How does a small protein hold on to a helical surface that is mostly greasy but dotted with charges and amides? The target is protein GrpE from Chlamydiota, and the site mixes isoleucines, leucine and aromatic rings with lysine, acids, glutamine and asparagine. A binder has to cover the hydrocarbon without stranding a polar group away from water. All structures and binding effects here, however plausible, are only computed predictions.

Target sequence: MLKNKISKIQKSLNKNEKPEEIKDEQKKVKDEQIDYKDKYFRVLAELENMRKRMQKEKQETIKFAIENIICEFLPILDNFENAIKFSQTTSEEIKTWATGFKMIQSQFKDLLHNYGVVSFHSEGNQFDPSFHEAMEILETDEHQDGTILKEFIKGYKNENRTIRPAKVKVAKNKKNLNKEGNNHEKK

Starting binder, 63 residues: MPPLPPGGLSPEEIEKESEAWFQEFKKRILEKYPDFDEDDPEASLFFKKLRKLFLAFFFAFFS

Modelled complex:
Amino acid sequence: MLKNKISKIQKSLNKNEKPEEIKDEQKKVKDEQIDYKDKYFRVLAELENMRKRMQKEKQETIKFAIENIICEFLPILDNFENAIKFSQTTSEEIKTWATGFKMIQSQFKDLLHNYGVVSFHSEGNQFDPSFHEAMEILETDEHQDGTILKEFIKGYKNENRTIRPAKVKVAKNKKNLNKEGNNHEKK
Amino acid sequence: MPPLPPGGLSPEEIEKESEAWFQEFKKRILEKYPDFDEDDPEASLFFKKLRKLFLAFFFAFFS
Repeated sequence: MLKNKISKIQKSLNKNEKPEEIKDEQKKVKDEQIDYKDKYFRVLAELENMRKRMQKEKQETIKFAIENIICEFLPILDNFENAIKFSQTTSEEIKTWATGFKMIQSQFKDLLHNYGVVSFHSEGNQFDPSFHEAMEILETDEHQDGTILKEFIKGYKNENRTIRPAKVKVAKNKKNLNKEGNNHEKK
Repeated sequence: MPPLPPGGLSPEEIEKESEAWFQEFKKRILEKYPDFDEDDPEASLFFKKLRKLFLAFFFAFFS
């Protein structure tokens, strides 16, 4: 009797269940599973993005430190270049001594090259604040306005930035200045 | 930084002095840049090249 009553109830439940209500319950469970999967994959993506950012920040830290260390050595390289320059006007004994300077200079330049650091030519080019620092200005009409007349200190750059600007002497043309504008600006 | 040696050093003395100067310089770099990981392959390669530069300097000037 109890078995027949359970069977009747089971049959009644099956017949009374609408296909749409069963599909709605299965869809709701499926939608909740999809929601949890989406949250899980979002967390995994966030972790991977954090890992990539931390590795990029580490690489940038090391690169920047190396560039700054190289910049601290550039005055030493300047002194070697000056010593080699002076040795070319002196005795053979001093020229032999300068061979050691040339070898060290070459090895130092190789180090710079390995890290993409190169000098750039400044004389005859147009002044650009991104690459040059004006130490002297000569008012003259003999050169185009902004022409670099002399390089006092060699500049160095890599593909991303100027490591050290060149220190230069720059021409400023009198004829590019309006007579009235020049007098007004001095006021 | 260690004091500069006198000239006339033997090759062994030059290597010792060069290494002492390199290690002090490396110590100062790591103090200035605490996030600079010396075990990173790029940093390790940089220090290897820098060590060679110090050695070349000491051979040229103190041998």

The binder meets the site with two helices and the loop between them. Its first helix lies by target I69, E72 and F73, and its loop by target K58, I62, A65 and I66. Its second helix runs from target Y115 and L111 toward F80, W97, F101 and I104. Every swap is in the binder, and each mutant is made from the best design so far.

The first mutant is F36M, in the loop, where the phenylalanine rests on target I62, A65 and I66. It seems from the prediction that this variant binds more strongly than the starting design. Methionine keeps I62 and I66 but leaves A65, and binder F25 slips off target I69. The contacts alone do not explain the gain, though a flexible chain may settle between the isoleucines more easily than a rigid ring. F36M is carried forward.

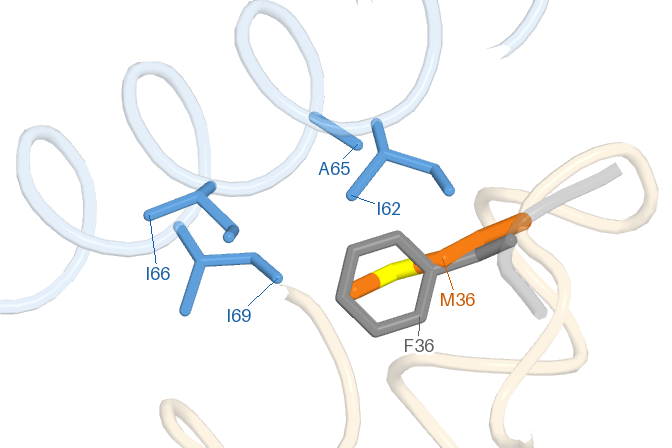
F36M beside target I62, A65, I66 and I69, with the old side chain gray, the new one orange and target residues blue. Each close-up shows one of several predicted models, with close polar atoms joined by dashes; the discussion ignores those that don't recur across predictions.

The next mutant is tagged R28E and E42V. R28, in the first helix, has no lasting contact with the target, while E42, in the second, leans on target I62. The binder is predicted to bind much as before. E28 stays clear too, and V42 touches target I62 and K63 and forms a backbone hydrogen bond with Y115. Binder K49 gains a salt bridge to target D110, but binder F61 loses target W97. These shifts may cancel, and neither swap is kept.

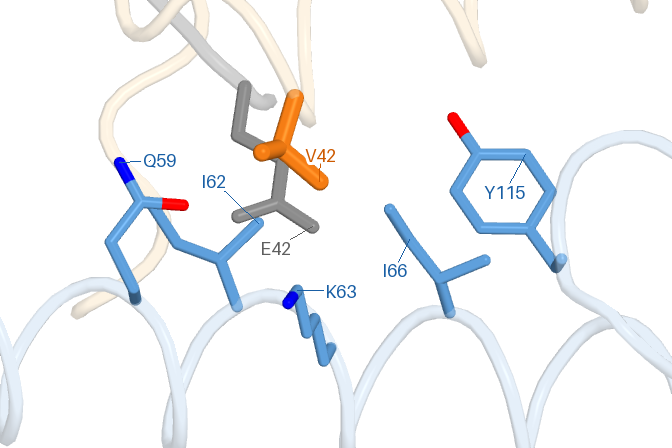
E42V with target Q59, I62, K63, I66 and Y115.

Two changes are made to the loop, Y33F and M36N. The tyrosine lies against target A65, N68 and I69, and the methionine against I62 and I66. The computed outcome for binding is a steep decline, with no reliable placement on the target. Losing the hydroxyl could be costly, as could putting an amide against isoleucines, but the pair cannot separate the two. Both are dropped.

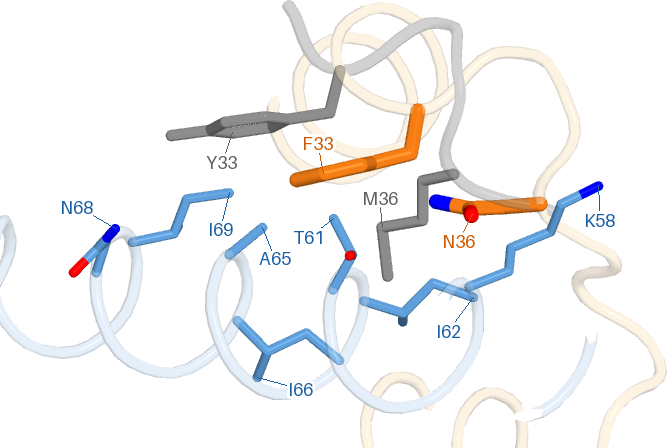
Y33F and M36N with target K58, T61, I62, A65, I66, N68 and I69.

Consider L53N with A56L, in the second helix, where L53 sits on target Q107 and F108 and A56 grazes I104 and Q107. Together they greatly worsen predicted binding, and no convincing complex forms. Asparagine may be too polar to face F108, or leucine too bulky for position 56. The pair is discarded.

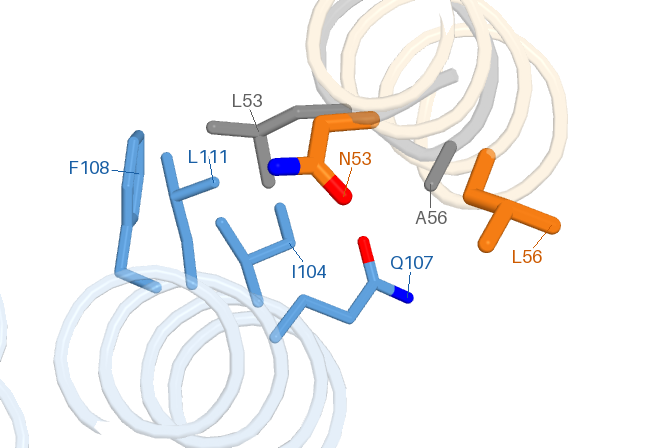
L53N and A56L with target I104, Q107, F108 and L111.

Y33V alone replaces the loop ring that covers target A65, N68 and I69. What it does to predicted binding is weaken it sharply, leaving the binder without a dependable position. Valine is probably too short to span that stretch of helix. Y33 stays.

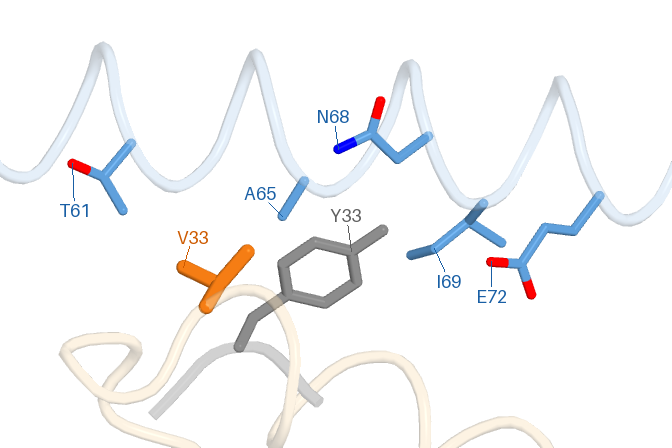
Y33V with target T61, A65, N68, I69 and E72.

A56E puts an acid where alanine just brushes target I104 and Q107. In this variant, the modelled bond with the target is weaker than in the best design so far. Glutamate lies against Q107, and binder F61 loses target I104. A long, charged side chain may be unwelcome at the edge of this nonpolar patch, and it is not kept.

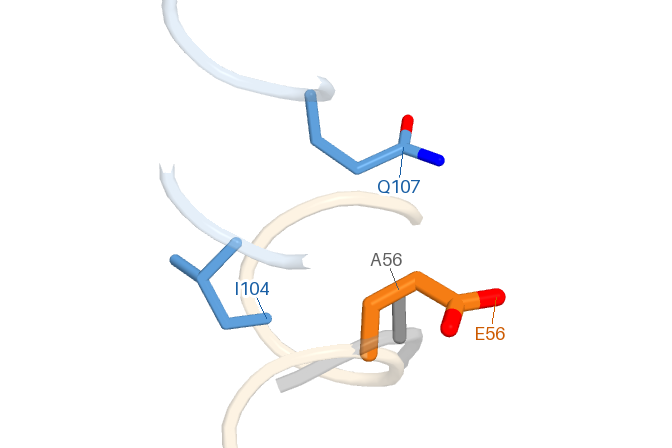
A56E with target I104 and Q107.

A56S gives the same lightly touching alanine a hydroxyl. It seems from the prediction that this variant binds about as strongly as the best design so far. Serine hydrogen-bonds to target Q107, while binder F61 loses target W97 and I104. Since F61 leaves I104 here too, that loss hardly explains the glutamate result, and size or charge is the likelier cause. Alanine remains.

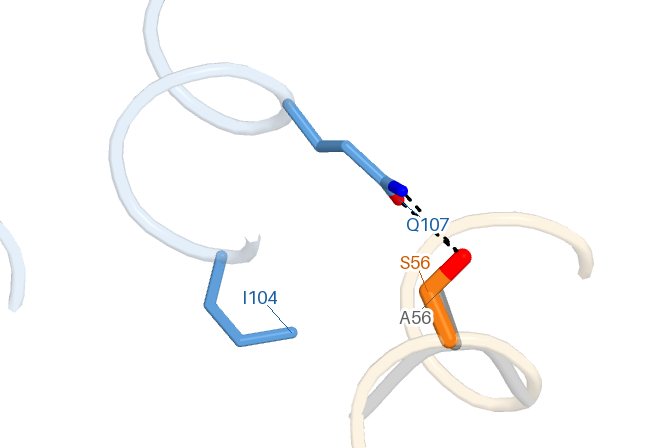
A56S with target I104 and Q107.

The next mutant is tagged F25Y, at a ring in the first helix that rests on target F73. The binder is now predicted to bind more readily. Tyrosine keeps the F73 contact and adds a hydrogen bond to target E72. It plausibly suits a spot where an aromatic ring and a carboxylate sit side by side. F25Y joins F36M in the best design so far.

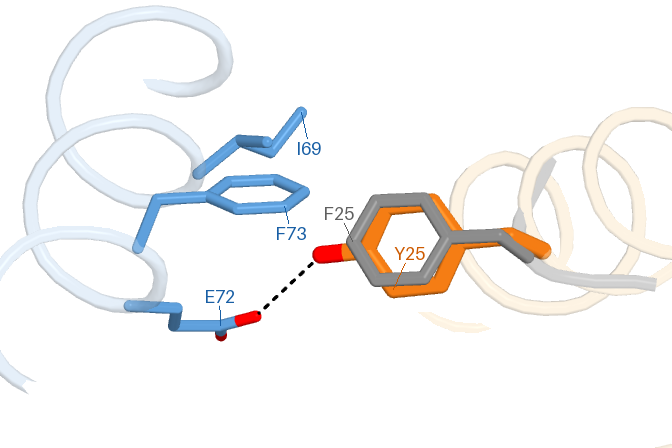
F25Y with target I69, E72 and F73.

A change is made to the second helix, L53W, where leucine contacts target Q107 and F108. The computed outcome for binding is essentially no change. Tryptophan keeps both partners, reaches target F73 and I104, and hydrogen-bonds to the I104 backbone, while binder K49 loses target L111. There appears to be room for a large ring, but the wider contact brings no clear benefit, so leucine stays.

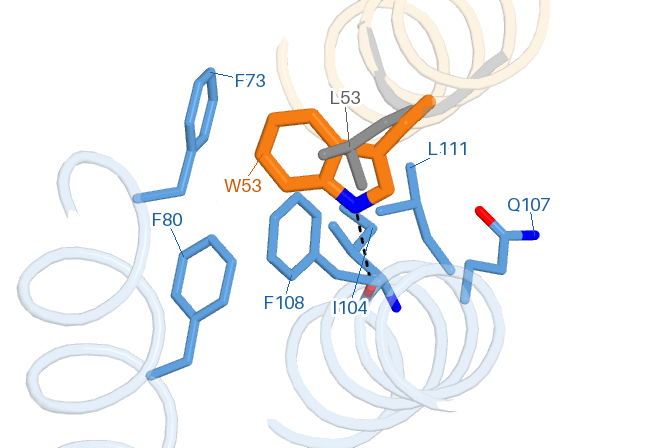
L53W with target F73, F80, I104, Q107, F108 and L111.

Consider Y33L, at the loop tyrosine that now lies on target A65 and I69. It greatly worsens predicted binding, and no trustworthy arrangement emerges. Leucine is longer than valine and fares as poorly, so greasiness alone appears insufficient. The flat ring, its hydroxyl or both may be needed to cover the helix or brace the loop. Y33 is retained.

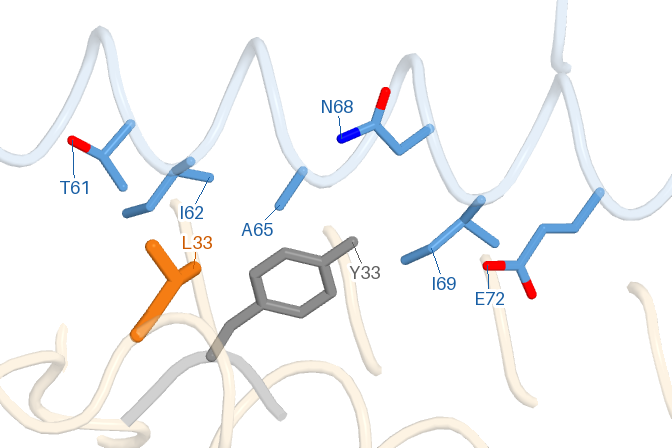
Y33L with target T61, I62, A65, N68, I69 and E72.

Y25N comes with A43E. Y25 touches target F73 and hydrogen-bonds to E72, while A43, in the second helix, skims target I62. What the pair does to predicted binding is weaken it severely, and the binder finds no settled position. Asparagine cannot offer F73 a ring, and glutamate brings a charge near an isoleucine. Either could be responsible, and neither is kept.

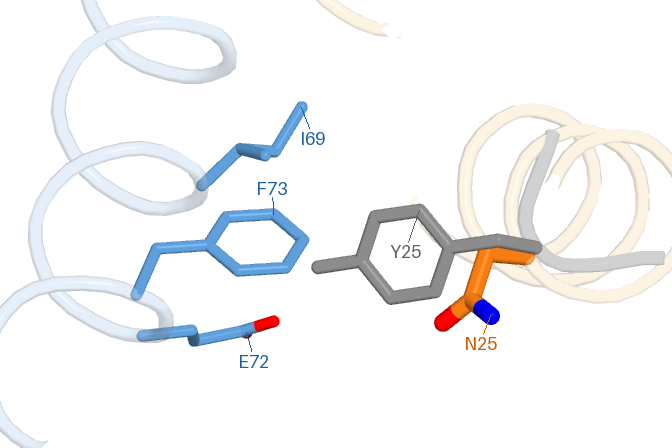
Y25N with target I69, E72 and F73.

F46Y and F54I both alter the second helix. F46 nestles among target I66, I69, L111 and Y115, whereas F54 only grazes F73. In this variant, the modelled bond with the target is far weaker than in the best design so far, with no credible docking. A hydroxyl may be hard to bury at position 46, though losing the ring at 54 could also matter. Both are set aside.

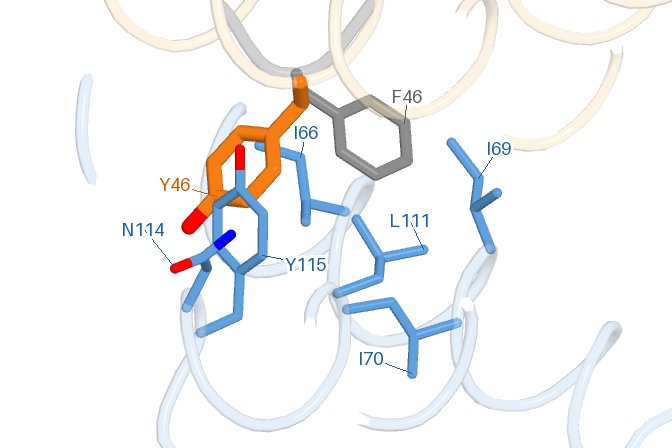
F46Y, with the variant laid onto the earlier design's pose, beside target I66, I69, I70, L111, N114 and Y115.

E42G and L50V shorten side chains that touch target I62 and F73, respectively. It seems from the prediction that this variant binds far less strongly than the best design so far. G42 merely brushes target I66 and Y115, and V50 still meets F73. Binder Y25 loses its hydrogen bond to target E72, and binder F57 comes off target F80. Glycine and valine both favor helices less than the residues they replace, so the second helix may loosen. The pair is dropped.

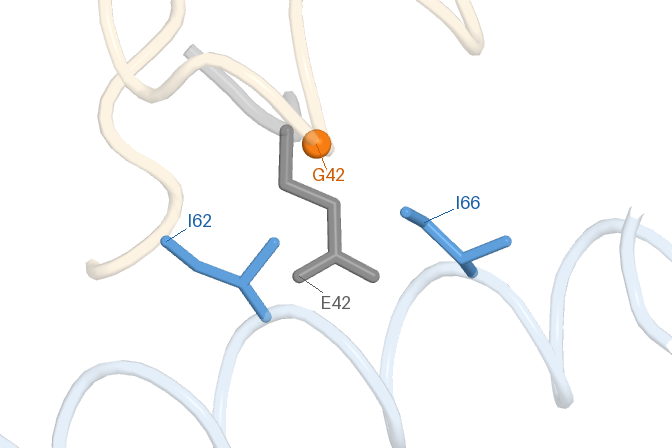
E42G with target I62 and I66.

The next mutant is tagged F46V, shrinking the ring held among target I66, I69, L111 and Y115. The binder is now predicted to bind less readily. Valine keeps I66 and Y115, with a backbone hydrogen bond to the latter, but misses I69 and L111. Binder Y33 trades target I69 for a hydrogen bond to N68, binder E42 gains a backbone hydrogen bond with target Y115, and binder D37 loses its salt bridge to target K58. Valine probably underfills the hollow and is not kept.

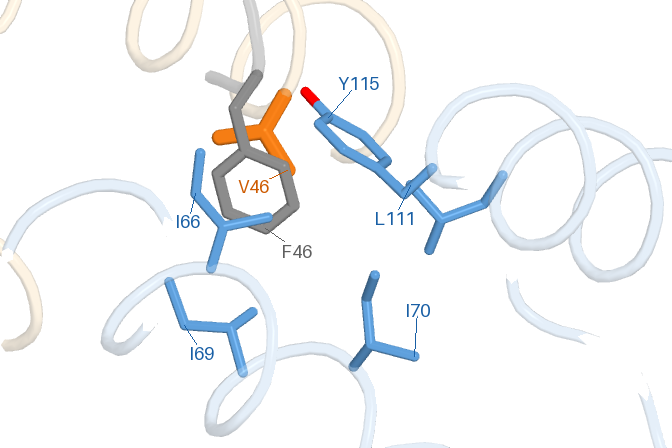
F46V with target I66, I69, I70, L111 and Y115.

Two changes are made to the second helix, A43V and F46L, at the alanine skimming target I62 and the same enclosed ring. The computed outcome for binding is an improvement. V43 lightly touches target I62 and I66. L46 contacts target I66, I69 and Y115 and forms a backbone hydrogen bond with Y115, as does binder E42. Binder M36 shifts from target I62 to A65 and I69. The binder's Y25 hydrogen bond to E72 and D37 salt bridge to K58 both go, so neither looks essential. Leucine reaches I69 where valine does not, which may help, but the credit belongs to the pair. Both are carried forward.

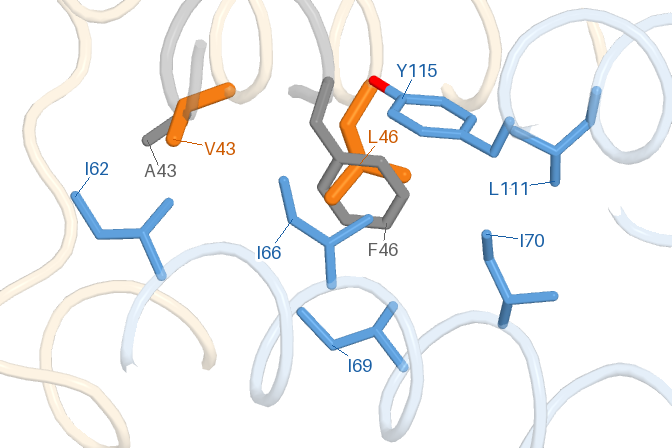
F46L and A43V with target I62, I66, I69, I70, L111 and Y115.

Consider E15K with R28F, at first-helix positions that make no steady contact with the target. The pair tends to leave predicted binding alone. Neither new side chain engages the target, which probably explains why a reversed charge and an added ring matter so little. Neither is adopted.

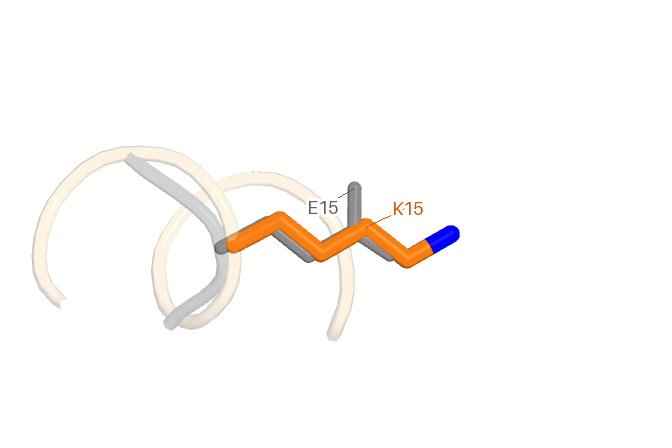
E15K, with no target residue close enough to be drawn.

L46D replaces the leucine that contacts target I66, I69 and Y115 and shares a backbone hydrogen bond with Y115. What it does to predicted binding is weaken it drastically, leaving no reliable complex. A carboxylate here would likely shed its water without finding a compensating charge. L46 stays.

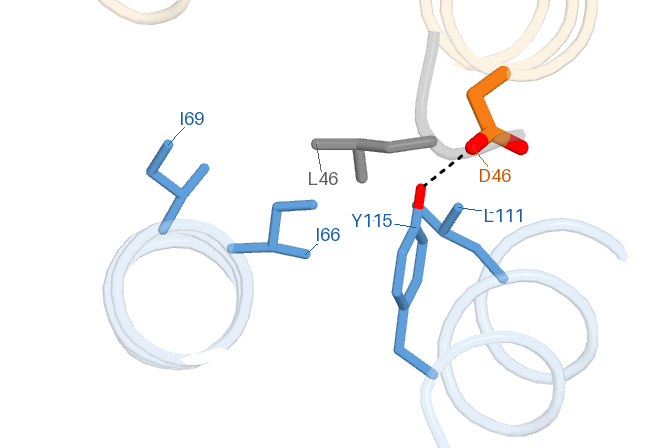
L46D with target I66, I69, L111 and Y115.

A56P alters the second-helix alanine that now rests on target I104. In this variant, the modelled bond with the target is far weaker than in the best design so far. Proline only brushes I104 and Q107. Binder Y25 regains its hydrogen bond to target E72, but binder E42 and L46 lose their backbone hydrogen bonds with target Y115, and binder L45 loses its contact there. Proline lacks the amide hydrogen a helix needs, so a kink may disturb contacts several turns away. It is discarded.

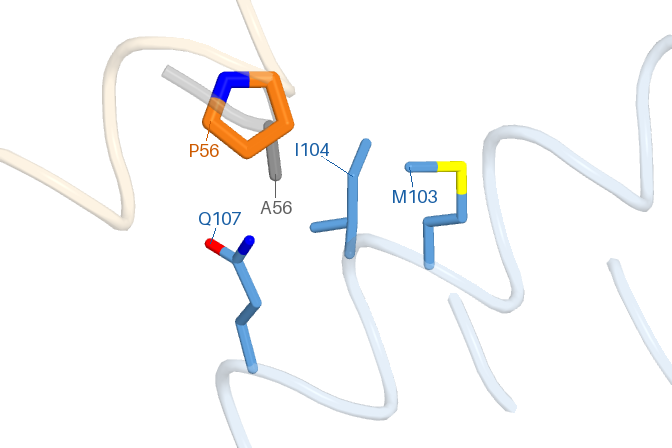
A56P with target M103, I104 and Q107.

The best design overall carries F25Y, F36M, A43V and F46L. It is predicted to bind far better than the start, and its interface is modelled with confidence.

Final binder: MPPLPPGGLSPEEIEKESEAWFQEYKKRILEKYPDMDEDDPEVSLLFKKLRKLFLAFFFAFFS

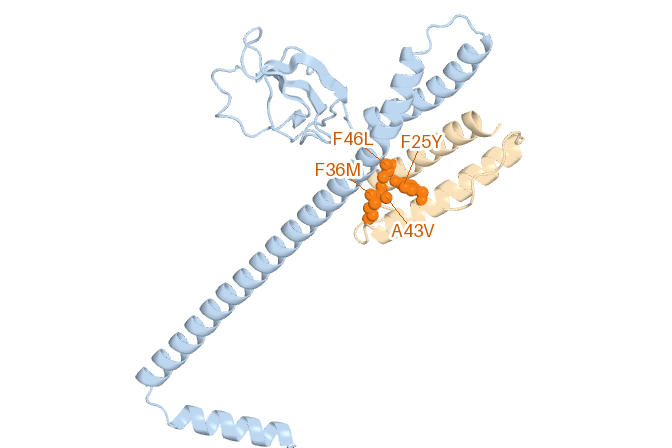
The whole final complex, with the target pale blue, the binder pale orange and the side chains that differ from the start as orange spheres.

The predictions favor a largely nonpolar face on the binder, with each side chain shaped to its spot. In the loop, they favor Y33 over target A65 and I69, with flexible M36 beside it. In the first helix, they favor tyrosine at 25 against target F73 and near E72, while binder I29 covers target I69 and binder K32 pairs with target E72. Position 46 needs a hydrophobic side chain long enough to reach target I66, I69 and Y115, and does best as leucine accompanied by V43.

Farther along the second helix, binder L50, L53 and F54 meet target F73, and position 53 also accepts tryptophan. Binder F57 and F61 cover target F80 and I104, though neither is varied here. Position 56 suits a small residue, alanine or serine. The predictions argue against valine or leucine at 33, valine or aspartate at 46, and glutamate or proline at 56. They give no reason to add contacts for their own sake, or to alter positions 15 and 28, which stay clear of the target.